# Mutational analysis of a minibinder against cyclic pyranopterin monophosphate synthase

Target, cyclic pyranopterin monophosphate synthase: MPRRLSHLDADNRVRMVDVGDKAVTERSASARAIVTLPSACVAVLKAGGATRKGNVFEVARLAGIMAAKRTSDLIPLCHQIPLAGVSVEVVLKGKRLVITTSARCSGQTGVEMEALTAASVTALTVYDMLKAVSHDMVIGSIELLTKDGGRSGRIDRRKNR

Starting binder, 89 residues: SSPSDEAAQLIAQLAAIIAILDELLNDPDGKFKLSPEHREILRGLRIVVVEILEDAEENPESVYDKIRDFISNVIEIIKEILEEAERAQ

Predicted complex (target, then binder):
Amino acid sequence: MPRRLSHLDADNRVRMVDVGDKAVTERSASARAIVTLPSACVAVLKAGGATRKGNVFEVARLAGIMAAKRTSDLIPLCHQIPLAGVSVEVVLKGKRLVITTSARCSGQTGVEMEALTAASVTALTVYDMLKAVSHDMVIGSIELLTKDGGRSGRIDRRKNR
Amino acid sequence: SSPSDEAAQLIAQLAAIIAILDELLNDPDGKFKLSPEHREILRGLRIVVVEILEDAEENPESVYDKIRDFISNVIEIIKEILEEAERAQ
């Protein structure tokens, strides 16, 4: 005799992820990308980063900031988030260009994808602006550094690097 | 001096840097004793200096203090390379 427990069927078919129940909190995240540079690219950056396309540091920072705001256009399942702030720092250390990004908002979802997207697009912009000099740049080590806010608590990966 | 005169002076300096880089890179007798890494650096700088010169010639009004700092920094890098090459003898 078949038993119809409609309860179980309904539960099995139903549930979208319960994002709407999350509290609105202050949320932040930071990320890092590292671009390993051949000596020719290092020399251009040491000279101040001027190129035909503009200043590498200035243009790449801007590209990263814009990319954070456009993350939902690039990452299909990310919702658009009104960001309260985005920062991008680009620092030359030896043969490495270190890109550090942060994003923050007040909202129901975290901003780790916005920070990661900013770091990624900043790195891509550096590559594009220096590729006339060399194609031997390596974009690597794109990673989340910190995440704060929301129910998951704080993540800080900086001590292990 | 006017902005046009400043741009002309900076364009002349960029052209002079290119001439220096060409002399250093065209060294069949090994006069400068440059390492492969030194040559890689000088070739990279030459690419960017040429591109900046071309842009300055097309848009002279856009030439600014940033170009002056760039020129100064490129000259310093060239000097450092020549000092390194001499010490490595």

The site centers on a target helix bearing Ser39, Ala40, Ala43, Val44, Lys46 and Ala47, followed by a loop with Ala50, Thr51 and Arg52. Target Ala132 and Val133 extend this surface of mostly small side chains. The binder meets it with helices 2 and 3.

All structures and binding effects described here are computed, and none of the binders has been made or assayed. Each trial mutates the running best, initially the starting binder, and mutations carry forward only where stated.

## Trial 1

The binder receives valine in place of Glu40, a helix 2 residue that grazes target Pro38, Ser39 and Ala40. Predicted affinity falls sharply. No reliable binding pose emerges. Valine is a poor helix former and may unsettle this part of the binder, although the sparse original contacts do not explain so large a loss.

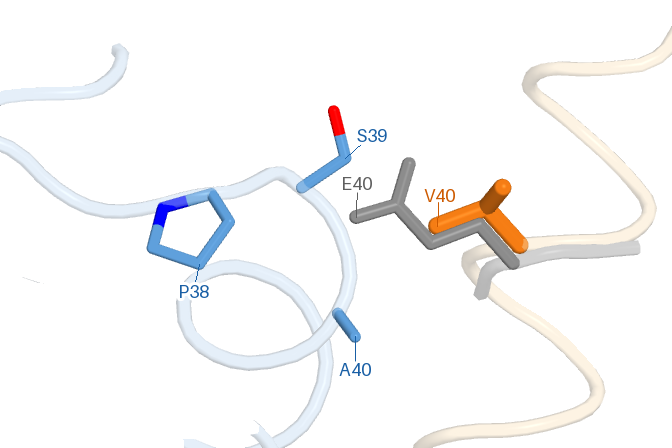
Valine in place of binder Glu40 near target Pro38, Ser39 and Ala40, with the old side chain gray, the new one orange and target residues blue. Each close-up shows one of several predicted models, with close polar atoms joined by dashes; the text goes by what most predictions agree on, which may be fewer bonds.

## Trial 2

This trial combines phenylalanine in place of Val48, which rests against target Val44, with tyrosine in place of Lys66, which forms a salt bridge from helix 3 to target Glu58. The variant scores far below the running best. Its placement on the target is uncertain. An aromatic ring may be too large for position 48, but the two effects are not separated.

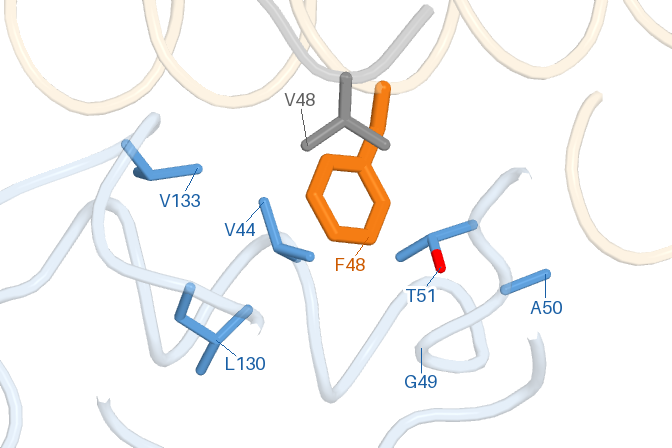
Phenylalanine in place of binder Val48, with target residues including Val44, Ala50, Thr51 and Val133.

## Trial 3

Helix 1 takes methionine in place of Ile11, which has no persistent contact with the target. Predicted affinity is essentially unchanged, and the mutation is not kept. Methionine also stays clear of the target, suggesting a tolerated hydrophobic exchange outside the interface.

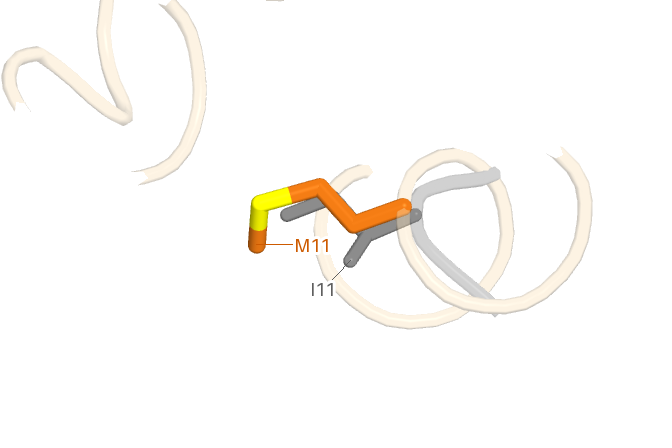
Methionine in place of binder Ile11, with no target residue near enough to draw.

## Trial 4

The mutation is leucine in place of Gly44, a helix 2 residue in faint contact with target Ala40, Val44 and Val133. The calculation strongly disfavors it and yields no dependable complex. Glycine probably lets the helix approach the target closely, so its faint contacts need not imply room for a side chain.

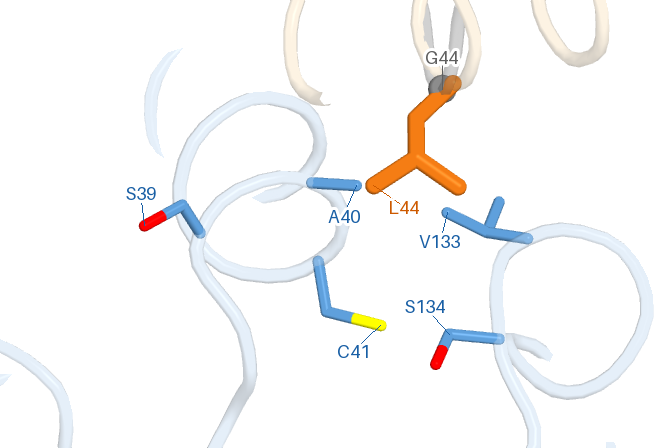
Leucine in place of binder Gly44, overlaid on the earlier pose near target Ser39, Ala40, Cys41, Val133 and Ser134.

## Trial 5

Helix 2 receives glutamine in place of Glu40, aspartate in place of Glu51 and leucine in place of Glu54. Glu40 skims target residues 38 to 40, while Glu51 lies against target Arg52 and Glu54 just reaches it. Predicted affinity decreases greatly, and the binding mode becomes uncertain. Removing two negative charges and shortening a third acidic side chain may spoil the electrostatic match, particularly around the arginine.

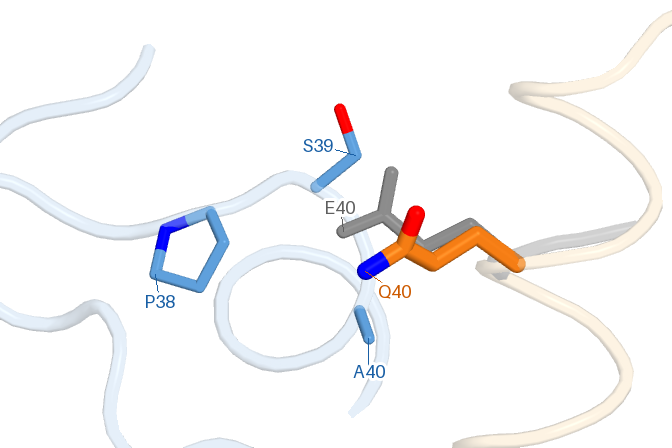
Glutamine in place of binder Glu40, overlaid on the earlier pose beside target Pro38, Ser39 and Ala40.

## Trial 6

The same glutamates change, now with isoleucine in place of Glu40, near target Ala40, and aspartate in place of Glu51 and methionine in place of Glu54, both near target Arg52. This variant scores below the running best. It too lacks a well-defined pose. Weaker attraction to the arginine is again plausible, though no mutation is isolated.

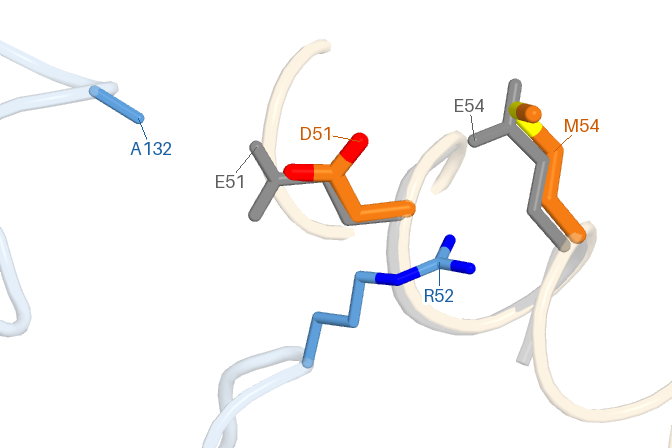
Aspartate in place of binder Glu51 and methionine in place of Glu54, with target Arg52 and Ala132.

## Trial 7

Alanine in place of Val48 shortens the binder side chain that meets target Val44. Predicted affinity falls, and the binder cannot be placed reliably. The two lost methyl groups probably supply useful hydrophobic packing. Together with trial 2, this suggests a space suited to something near the size of valine.

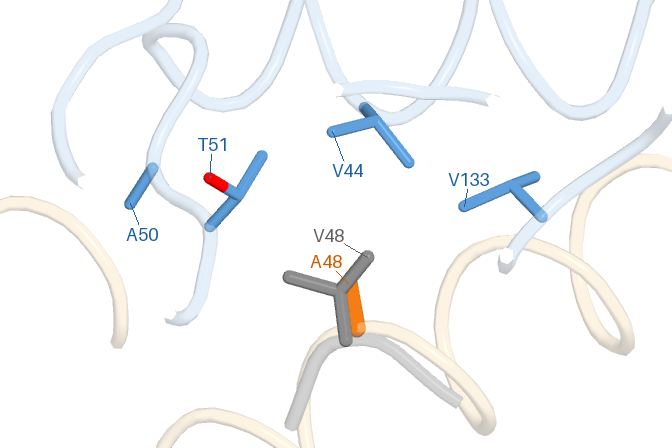
Alanine in place of binder Val48, with target Val44, Ala50, Thr51 and Val133.

## Trial 8

The mutations are tryptophan in place of Glu37, valine in place of Ile41 and methionine in place of Phe70. Glu37 hydrogen bonds to target Ser39, Ile41 contacts target Ser39 and Ala43, and Phe70 covers target Ala47 and Ala50. The combination is heavily disfavored by the calculation. No credible pose remains, perhaps because a hydrogen bond and packing on both interface helices are disturbed at once.

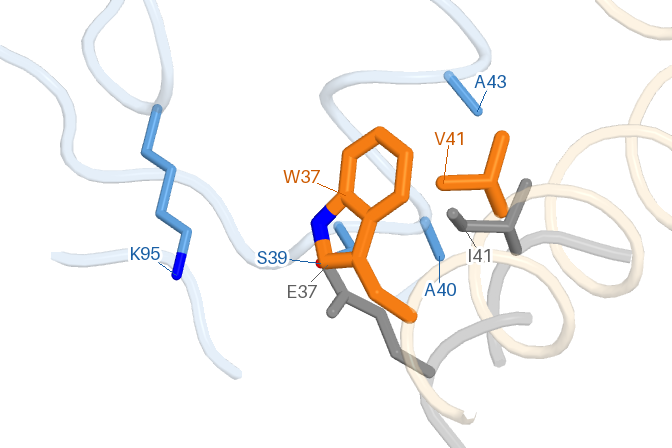
Tryptophan in place of binder Glu37 and valine in place of Ile41, with target Ser39, Ala40, Ala43 and Lys95.

## Trial 9

Helix 3 takes isoleucine in place of Val74, which brushes target Ala47, and valine in place of Ile77, which sits against target Lys46 and Ala47. Predicted affinity falls steeply. The complex is too uncertain to assign new contacts. Each mutation adds or removes only one carbon, so the fit around target Ala47, or within the binder, may be exacting.

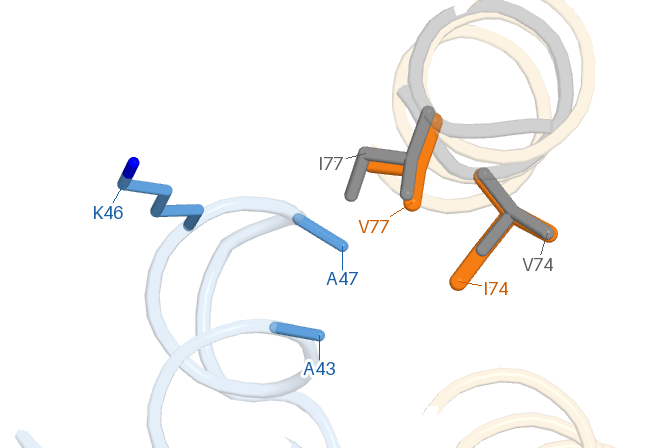
Isoleucine in place of binder Val74 and valine in place of Ile77, with target Ala43, Lys46 and Ala47.

## Trial 10

This variant has isoleucine in place of Pro3, aspartate in place of Glu40 and proline in place of Val63. Glu40 lightly touches target residues 38 to 40, whereas Pro3 in helix 1 and Val63 in a loop make no lasting target contact. The design scores far below the running best, with no trustworthy pose. Aspartate may weaken helix 2, or the new proline may strain the loop.

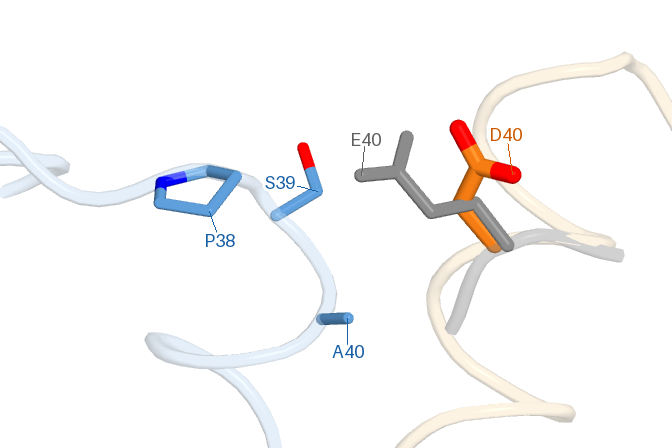
Aspartate in place of binder Glu40, with target Pro38, Ser39 and Ala40.

## Trial 11

Helix 2 carries glutamate in place of Leu45, which packs against target Ala43 and Val44, and glutamine in place of Glu51, a neighbor of target Arg52. A large decrease in predicted affinity follows, and the binding mode is unresolved. Burying a carboxylate against nonpolar side chains is probably costly, and the lost charge at position 51 may contribute.

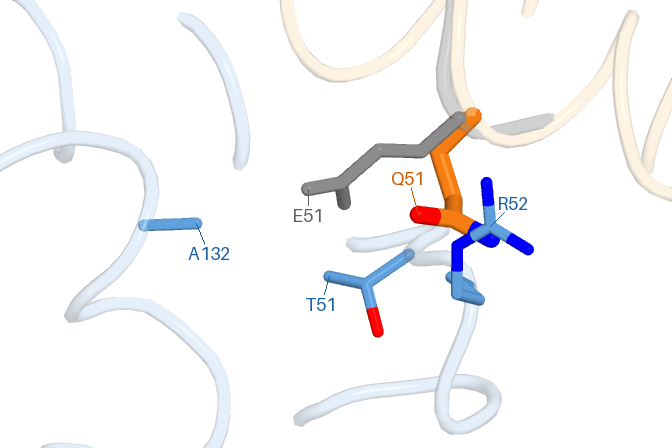
Glutamine in place of binder Glu51, overlaid on the earlier pose near target Thr51, Arg52 and Ala132.

## Trial 12

The single mutation is asparagine in place of Lys66, the salt bridge partner of target Glu58. Predicted affinity rises, and this variant becomes the running best. Asn66 has no persistent target contact, so the contacts do not explain the gain. The original ion pair may not repay the cost of desolvating and ordering a lysine.

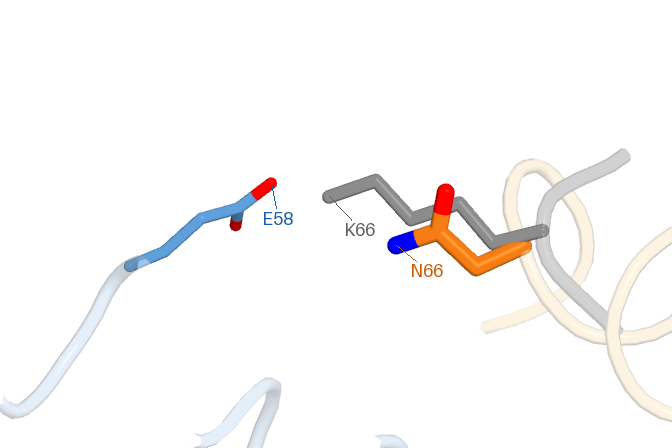
Asparagine in place of binder Lys66, with target Glu58.

## Trial 13

Glutamine in place of Glu51, which lies against target Arg52, is now tested alone. Predicted affinity decreases. Gln51 still contacts the arginine, and binder Asp55 gains a salt bridge to it. Because glutamine keeps roughly the shape of glutamate, the loss points to a role for the negative charge at position 51.

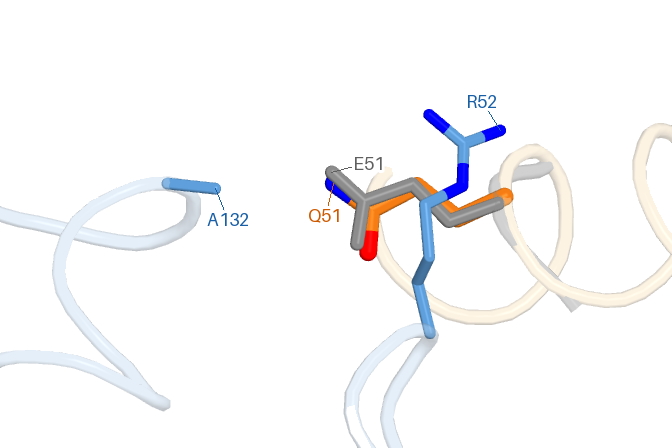
Glutamine in place of binder Glu51, with target Arg52 and Ala132.

## Trial 14

The binder receives histidine in place of Ile52, leucine in place of Asn66 and arginine in place of Ser72. Ile52 rests on target Ala50 and Thr51, while the two helix 3 residues have no stable target contact. The variant scores far above the running best, and all three mutations carry forward.

His52 preserves the packing and adds a hydrogen bond to the backbone of target Ala50. Leu66 grazes that alanine, Arg72 stays off the target, and binder Asp55 gains packing and a salt bridge with target Arg52. A firmer hold on the target loop is a likely explanation, although histidine's share is not isolated.

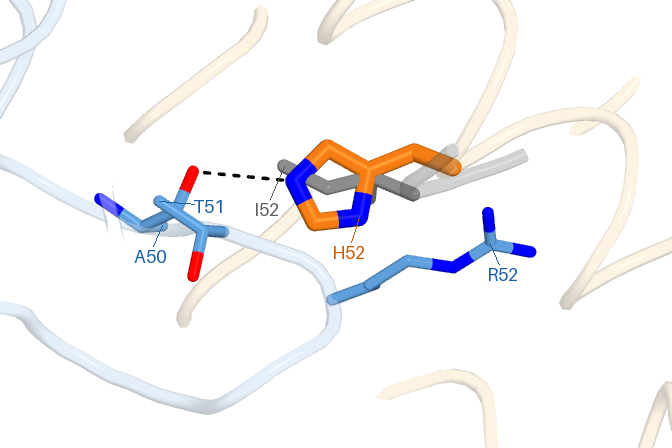
Histidine in place of binder Ile52, with target Ala50, Thr51 and Arg52.

## Trial 15

This trial pairs tryptophan in place of Asp55, which forms an ion pair with target Arg52, with threonine in place of Tyr64, a loop residue without lasting target contact. The calculation strongly disfavors the pair. No reliable complex is found. Loss of the salt bridge is a plausible cause, but tryptophan's bulk or the altered loop could also matter.

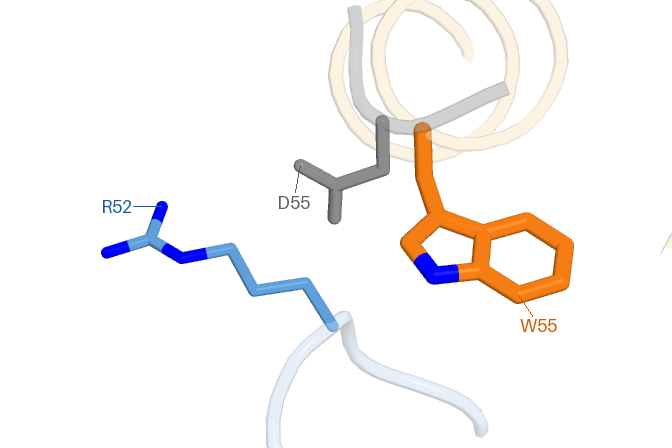
Tryptophan in place of binder Asp55, with target Arg52.

## Trial 16

Helix 2 takes phenylalanine in place of Ile41, tryptophan in place of Glu51 and glutamine in place of His52. Ile41 contacts target Ser39 and Ala43, Glu51 by now forms a salt bridge with target Arg52, and His52 engages target Ala50 and Thr51. Predicted affinity falls sharply.

The binder shifts, with Phe41 against target Val42, Ala43 and Lys46, Trp51 against target Arg52 and Val133, and Gln52 disengaged. Binder Glu37 loses its packing on target Ser39, and binder Leu45 leaves target Ala43 and Val44. The new aromatic contacts apparently cannot offset these losses and the missing salt bridge and backbone hydrogen bond.

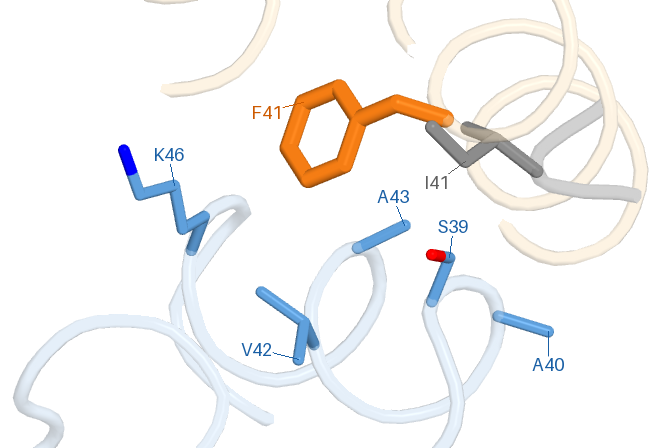
Phenylalanine in place of binder Ile41, with target Ser39, Ala40, Val42, Ala43 and Lys46.

## Trial 17

The mutations are threonine in place of Ile17, a helix 1 residue outside the interface, and alanine in place of Ile41, which lies on target Ser39 and Ala43. Predicted affinity increases, and both are kept. Thr17 remains out of contact, and Ala41 only skims target Ser39, Ala40 and Ala43. Binder Glu40 and Ile47 gain packing on target Ala40 and Val133, respectively, while binder Glu37 loses packing on target Ser39. The smaller residue at position 41 may let helix 2 settle closer, though an effect of Thr17 is not excluded.

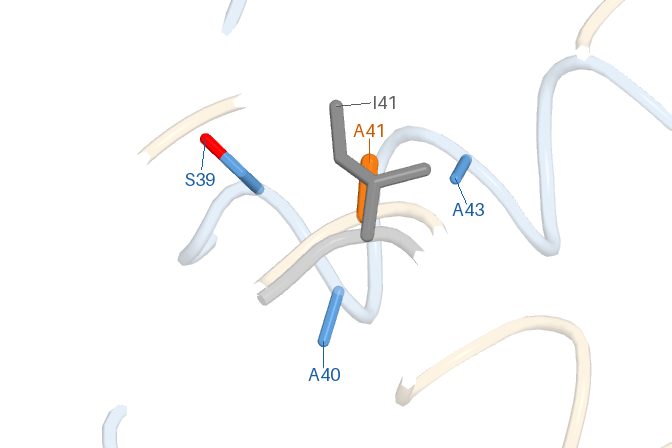
Alanine in place of binder Ile41, with target Ser39, Ala40 and Ala43.

## Final design

The best design overall comes from trial 17 and scores far above the starting binder, with a confidently predicted interface. It carries Thr17, Ala41, His52, Leu66 and Arg72.

Final binder: SSPSDEAAQLIAQLAATIAILDELLNDPDGKFKLSPEHREALRGLRIVVVEHLEDAEENPESVYDLIRDFIRNVIEIIKEILEEAERAQ

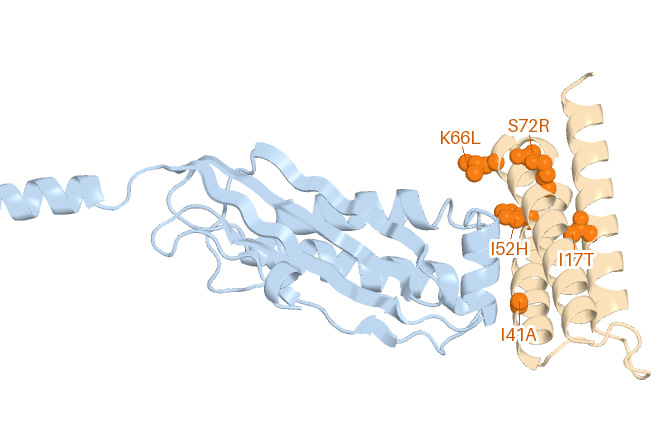
The final complex, with the target pale blue, the binder pale orange and side chains that differ from the start as orange spheres.

## What the predictions favor

The predictions favor a closely fitted nonpolar center. On binder helix 2, Leu45 and Val48 cover the patch at target Ala43 and Val44, and Ile47 meets target Val133. On helix 3, Phe70 and Ile77 flank target Ala47, whose backbone hydrogen bonds to binder Asn73. Small residues appear to suit the close approach of helix 2, with glycine at position 44 and, on less direct evidence, alanine at 41.

Around this center, the favored side chains are polar. Binder Glu51, Glu54 and Asp55 form salt bridges with target Arg52, and the case for an acid is clearest at position 51. Binder His52 combines packing on target Thr51 with a hydrogen bond to the target Ala50 backbone. At the other end, binder Glu37 hydrogen bonds to target Ser39 and pairs with target Lys95, while binder Glu40 lies against target Ser39 and Ala40. The salt bridge to target Glu58 appears dispensable.

Among single binder mutations, the predictions argue against valine at 40, leucine at 44, alanine at 48 and glutamine at 51. The combined mutations suggest, less firmly, avoiding a charge at 45, large aromatic residues along the contact face of helix 2, and even small size changes at 74 and 77.